Q: The target is the IstB-like ATP-binding domain-containing protein from Corynebacterium.

Target sequence: MRFFRTDTLANQLMVLRYDDTARMEFLQDLHLADVLVLDDFLTTPIDAATAHQLLNILAEREHRGSTIVTSQFTPDEWYKSIPDAVIAESILNRLVVGAEIITLQGPNMRLEATTK

Starting minibinder: SSDEKIVEELLKKPNLNIKIKRPPGKSIEERAEIMLDGVEEMLEKGEDVSERVIVALGALLLALKLPPKLMKKFLRILKKYLEKKKKQ

This is the structural model for those sequences.
């Protein structure tokens, strides 16, 4: 399992931009992890470079591993935190399509499934 | 069960959205156990684990009706988490 707050992941990707070996090892770990947890997703906006890197990570993980996202916001609200609408659409499609969705609203728990 | 009631009390936090990508090749039970093991390892290494992640684990176990053995494992991890928070 790999665990990141989204802001921490963005910072680590930025730091690794200038170290090809460390970046490749870090990305390999993310691509191959059975479970990737993205905590506090898009509570703060991300820049275009980070959004593009996130898209590439999600693309490499497609049909390979489970990606779990926690957020105080809905997917519709995440659009405001991603600077490019085309990139935002691509990220949201890779996170939401075929996902089990659990929404907690006070004392009630509800499952929202986009596909079954 | 009293275990489920403890977890239900944890889940009374409002306005949390948890998205779980459909797992390829492994059952949801197997993936939940990987997540439980990973969080336990993080806590044992002294790494910070957010309340959101702990709540996500509890929600996964209840909403998907995963086996009682995983619920007991979660409650052990929850105890370690709460003890770590007291030392802060």
């Amino acid at each position: 399992m790999r665990f990141f707050r989204t802001d921490t992941l963005a910072n680590q990707l930025m730091v690794l931009r200038y170290d090809d070996t460390a970046r490749m090892e870090f990305l390999q770990d993310l691509h191959l992890a059975d479970v990737l947890v993205l905590d506090d997703f898009l509570t703060t906006p991300i820049d275009a470079a980070t959004a593009h890197q996130l898209l590439n990570i999600l693309a490499e993980r497609e049909h390979r591993g489970s990606t779990i996202v926690t957020s105080q916001f809905t997917p519709d609200e995440w659009y405001k935190s991603i600077p490019d609408a085309v990139i935002a659409e691509s990220i949201l499609n890779r996170l939401v399509v075929g996902a089990e969705i659990i929404t907690l609203q006070g004392p009630n728990m509800r499952l929202e499934a986009t596909t079954k | 069960s009293s275990d489920e009631k403890i977890v239900e009390e944890l889940l009374k936090k409002p306005n949390l959205n948890i998205k779980i990508k459909r797992p390829p090749g492994k059952s949801i039970e197997e993936r939940a156990e990987i997540m439980l093991d990973g969080v336990e390892e993080m806590l044992e290494k002294g790494e910070d684990v957010s309340e959101r992640v702990i709540v996500a684990l509890g929600a996964l176990l209840l909403a998907l009706k995963l086996p009682p053995k995983l619920m007991k494992k979660f409650l052990r991890i929850l105890k370690k988490y709460l003890e770590k928070k007291k030392k802060q």

A: All structures and effects on binding here are model predictions, with nothing measured experimentally.

Q: What does the binder mutation Arg52→Tyr do in the first trial?

A: It is predicted to diminish binding, so the starting design remains the parent sequence. Neither version of this helix 3 position yields a reliable placement on the target, so contacts cannot explain the loss.

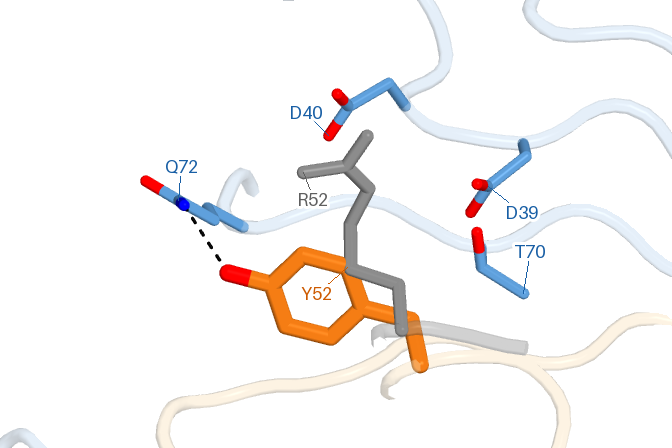
Arg52→Tyr, with the old side chain gray, the new one orange, and target Asp39, Asp40, Thr70 and Gln72 blue. Each close-up shows one of several predicted models, with close polar atoms joined by dashes; a bond that most other predictions lack is treated as absent in the text.

Q: What about Lys19→Val, in the binder's strand?

A: The design is far more likely to bind, by the model, and becomes the parent sequence. Previously uncertain in position, the binder now docks with Val19 hydrogen-bonded to target Val69, backbone to backbone, and its side chain against target Trp78 and Ile101. Valine favors strands and probably suits this hydrophobic patch better than charged lysine.

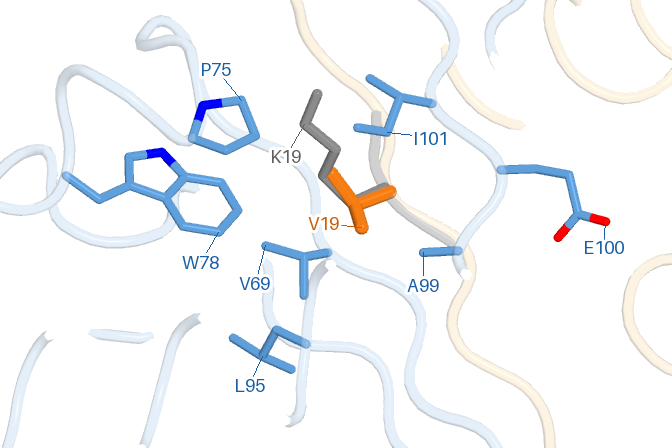
Lys19→Val with target Val69, Trp78 and Ile101.

Q: How do Leu11→Phe and Arg22→Phe fare together?

A: Predicted binding is about the same, and neither is kept. In helix 1, Phe11 rests on target Leu104, which leucine only grazed. In the loop, Phe22 still meets target Glu100 but loses arginine's salt bridge, so a gain and a loss may cancel.

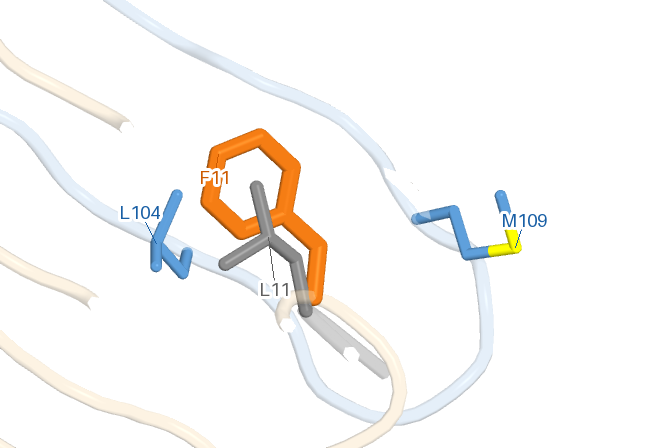
Leu11→Phe with target Leu104 and Met109.

Q: And Pro23→Glu, in the loop after the strand?

A: This mutation is predicted to diminish binding and is dropped. Proline lies against target His63, Arg64, Gly65 and Ser66, whereas glutamate only brushes that stretch. Binder Lys21 also loses packing with target Leu95 and Ala99. Despite new hydrogen bonds nearby, the loop seems to fit better with the rigid ring.

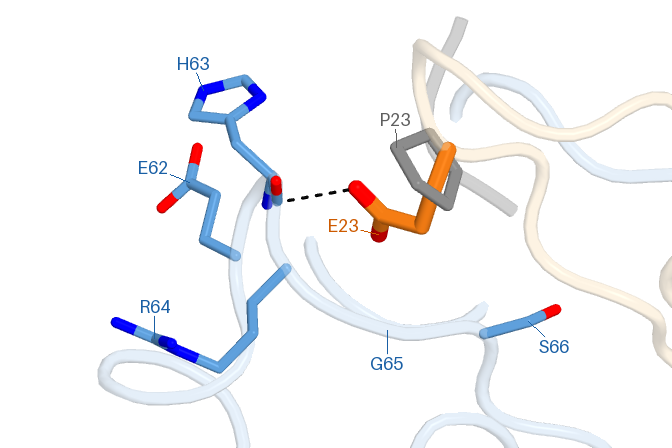
Pro23→Glu with target residues Glu62 through Ser66.

Q: What happens with Asn17→His, in the strand?

A: Binding is predicted to hold level, so the parent sequence stands. Histidine keeps the backbone pairing with target Ser71 and the hydrogen bond to target Thr103. It loses the bond to the backbone of target Phe73, apparently at little cost.

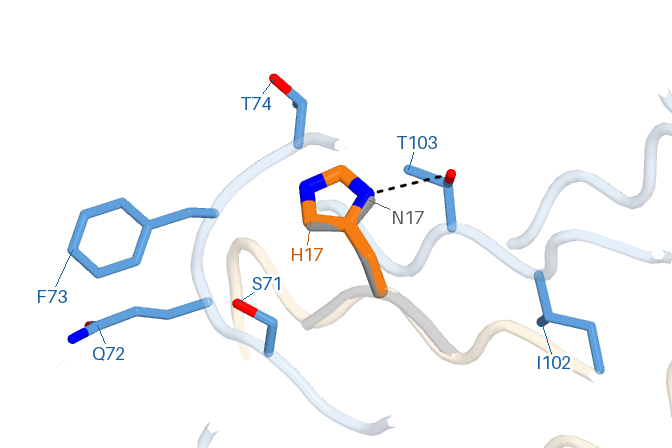
Asn17→His with target Ser71, Phe73, Thr74 and Thr103.

Q: Does Asn17→Ser with Ile18→Leu change anything?

A: The pair leaves the design about as likely to bind, by the model, and is not retained. Ser17 gives up target Thr74 and Thr103, and Leu18 gives up target Leu104. Their backbone bonds to target Ser71 and Ile102 survive, however, and a new salt bridge from binder Arg31 to target Asp34 may compensate.

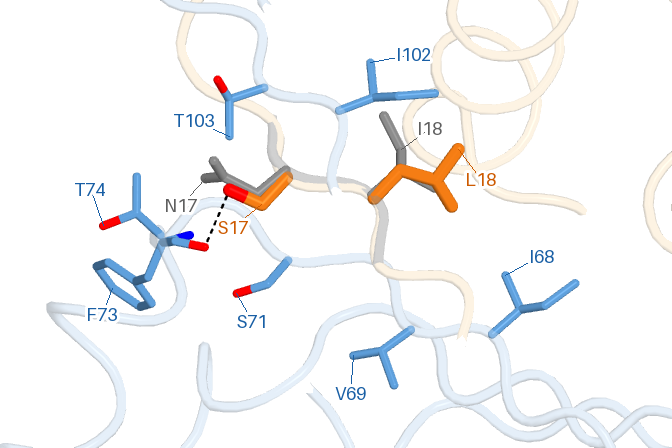
Asn17→Ser and Ile18→Leu with target Ser71, Phe73 and Ile102.

Q: What comes of Pro24→Glu?

A: Expected binding hardly moves, and proline stays. Neither residue makes lasting contact with the target from this loop position, which probably explains the indifference.

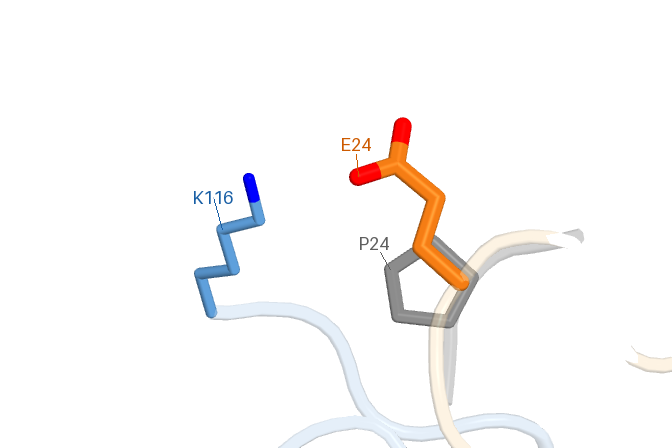
Pro24→Glu with target Lys116.

Q: And Asn17→Val?

A: Predicted binding is similar, leaving the parent sequence unchanged. Valine loses the hydrogen bonds to target Phe73 and Thr103 but still leans on Phe73 and Thr74. Every residue tried here preserves the backbone bond to target Ser71, suggesting that it matters more than the side chain.

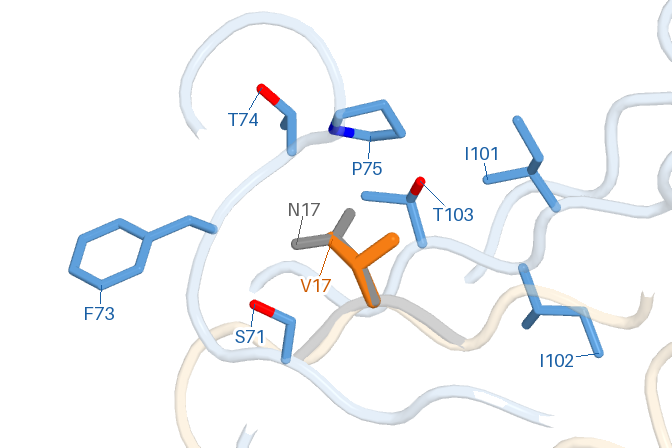
Asn17→Val with target Ser71, Phe73, Thr74 and Thr103.

Q: How does the trial of Met42→Tyr in helix 2 and Arg52→Glu in helix 3 go?

A: That design is less likely to bind, by the model, and is set aside. Arg52 forms salt bridges with target Asp39 and Asp40, while glutamate loses both and puts a negative charge near Asp39. Tyr42 keeps methionine's contact with target Phe3, bonds to its backbone and reaches target Met1. The charge reversal is the likelier culprit, though the trial does not isolate it.

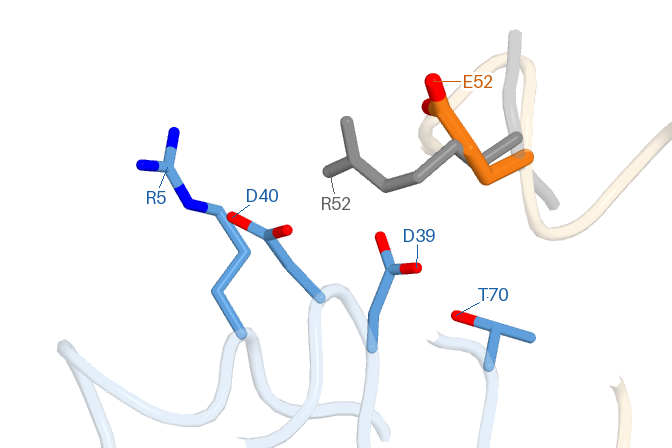
Arg52→Glu with target Arg5, Asp39 and Asp40.

Q: What does Gly38→Ile do in helix 2?

A: It makes no appreciable difference to predicted binding and is not adopted. Glycine scarcely reaches target Met1, while isoleucine contacts Met1, Phe3 and Val35. Losses elsewhere, including the hydrogen bond from binder Ser50 to target Asp39, may offset the added packing.

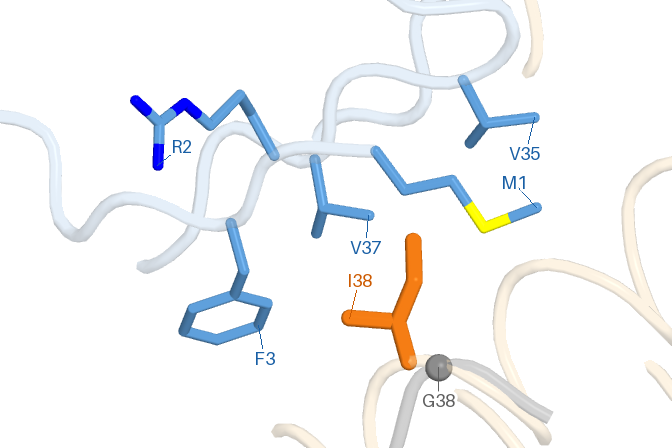
Gly38→Ile with target Met1, Phe3 and Val35.

Q: What about Leu16→Glu with Arg31→Val?

A: By the model, binding is about as likely as before, so the parent sequence stays. In the strand, Glu16 preserves leucine's backbone bond and packing with target Leu104. In helix 2, Val31 trades a hydrogen bond to target Ser66 for contact with target Ile68, possibly an even exchange.

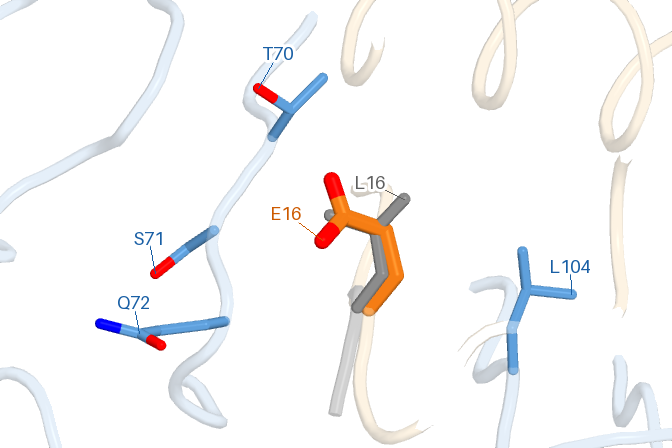
Leu16→Glu with target Thr70, Ser71 and Leu104.

Q: And Ile18→Trp with Met35→Trp?

A: Together they are predicted to diminish binding greatly, and both are discarded. Trp18 keeps isoleucine's contacts and adds target Thr70, while Trp35, in helix 2, exchanges target Met1 and Val37 for Val35 and Ser66. Binder Leu16, Val19 and Ile20 each lose some packing, so the bulky rings may disturb the strand's fit. Neither can be blamed alone.

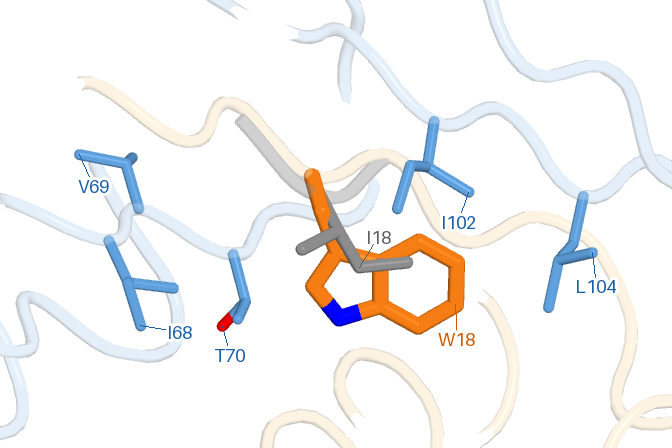
Ile18→Trp with target Thr70, Ile102 and Leu104.

Q: What is the effect of Val53→Lys, in helix 3?

A: The model makes this design far less likely to bind, so valine stays. Val53 sits against target Phe3 and Asp39, but with lysine the binder has no dependable docking position. Despite the nearby acid, a long charged side chain seems ill suited to the spot beside the aromatic ring.

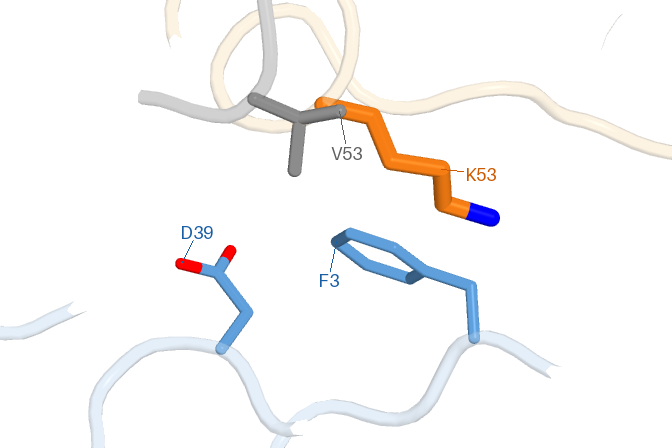
Val53→Lys with target Phe3 and Asp39.

Q: How does Arg31→Val fare alongside Leu64→Tyr?

A: This pair is predicted to boost binding, and both enter the parent sequence. In helix 3, Tyr64 keeps leucine's contact with target Leu111 and adds packing and a hydrogen bond with target Glu100. Position 31 shifts from target Ser66 to Ile68. Since Val31 brought no gain in its earlier pairing, tyrosine's ring and hydroxyl may be responsible, but Tyr64 is not tested alone.

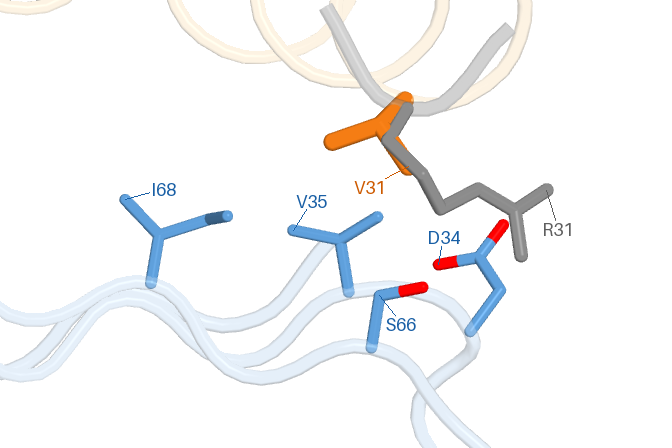
Arg31→Val with target Asp34, Val35, Ser66 and Ile68.

Q: What follows from Val31→Ser?

A: Predicted binding is essentially unchanged, and valine remains. Serine replaces the contact with target Ile68 with a hydrogen bond to target Ser66, so this position appears to accept either polar or nonpolar chemistry.

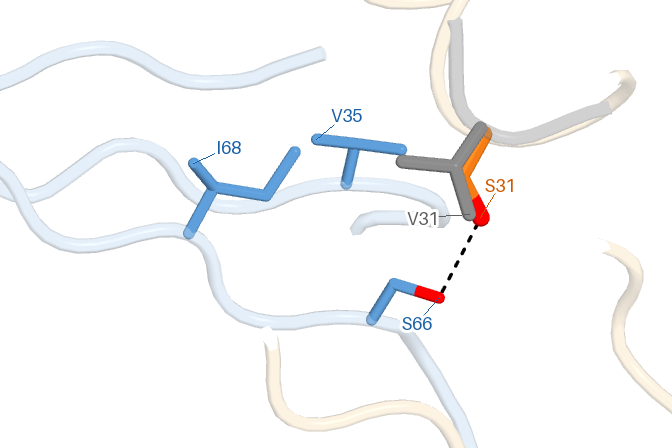
Val31→Ser with target Val35, Ser66 and Ile68.

Q: And Ile20→Gln, in the strand?

A: It is about as likely to bind as the parent sequence, by the model, and is not carried forward. Glutamine loses hydrophobic contact with target Ile68 and Ile102, but keeps the backbone pairing with target Glu100 and adds a hydrogen bond to it, perhaps balancing the loss.

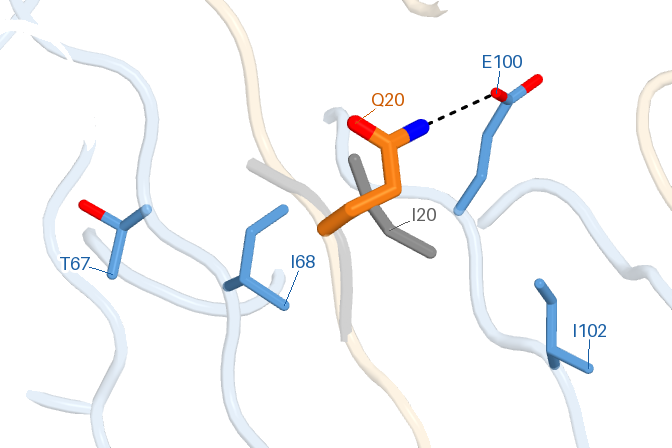
Ile20→Gln with target Ile68, Glu100 and Ile102.

Q: Which design ranks best overall?

A: The one carrying Lys19→Val, Arg31→Val and Leu64→Tyr, which is far more likely to bind than the start, by the model.

Its sequence: SSDEKIVEELLKKPNLNIVIKRPPGKSIEEVAEIMLDGVEEMLEKGEDVSERVIVALGALLLAYKLPPKLMKKFLRILKKYLEKKKKQ

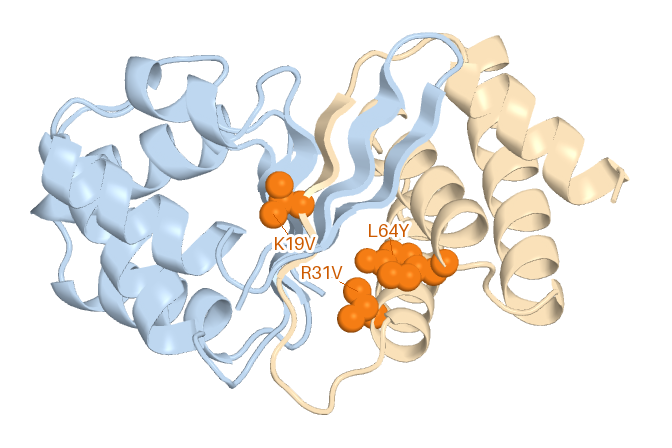
The final complex, with the target pale blue, the binder pale orange, and the side chains of binder Val19, Val31 and Tyr64 as orange spheres.

Q: What does this target want from a binder?

A: The predictions favor a strand, binder Leu16 to Lys21, whose backbone pairs with target Thr67, Val69 and Ser71 on one side and Glu100, Ile102 and Leu104 on the other. Its key side chain is a compact hydrophobic one at position 19, facing target Trp78 and Ile101, with proline preferred just beyond at 23.

Helix 3 does best with Arg52 by target Asp39 and Asp40, Val53 against target Phe3, and probably Tyr64 reaching target Glu100 and Leu111. Binder positions 17, 20, 24, 31 and 38 tolerate the substitutions tried, and extra contacts alone do not ensure a predicted gain. The model disfavors lysine at 19 or 53, glutamate at 23 and tryptophans at 18 and 35 together, and an acidic residue at 52 is probably also worth avoiding.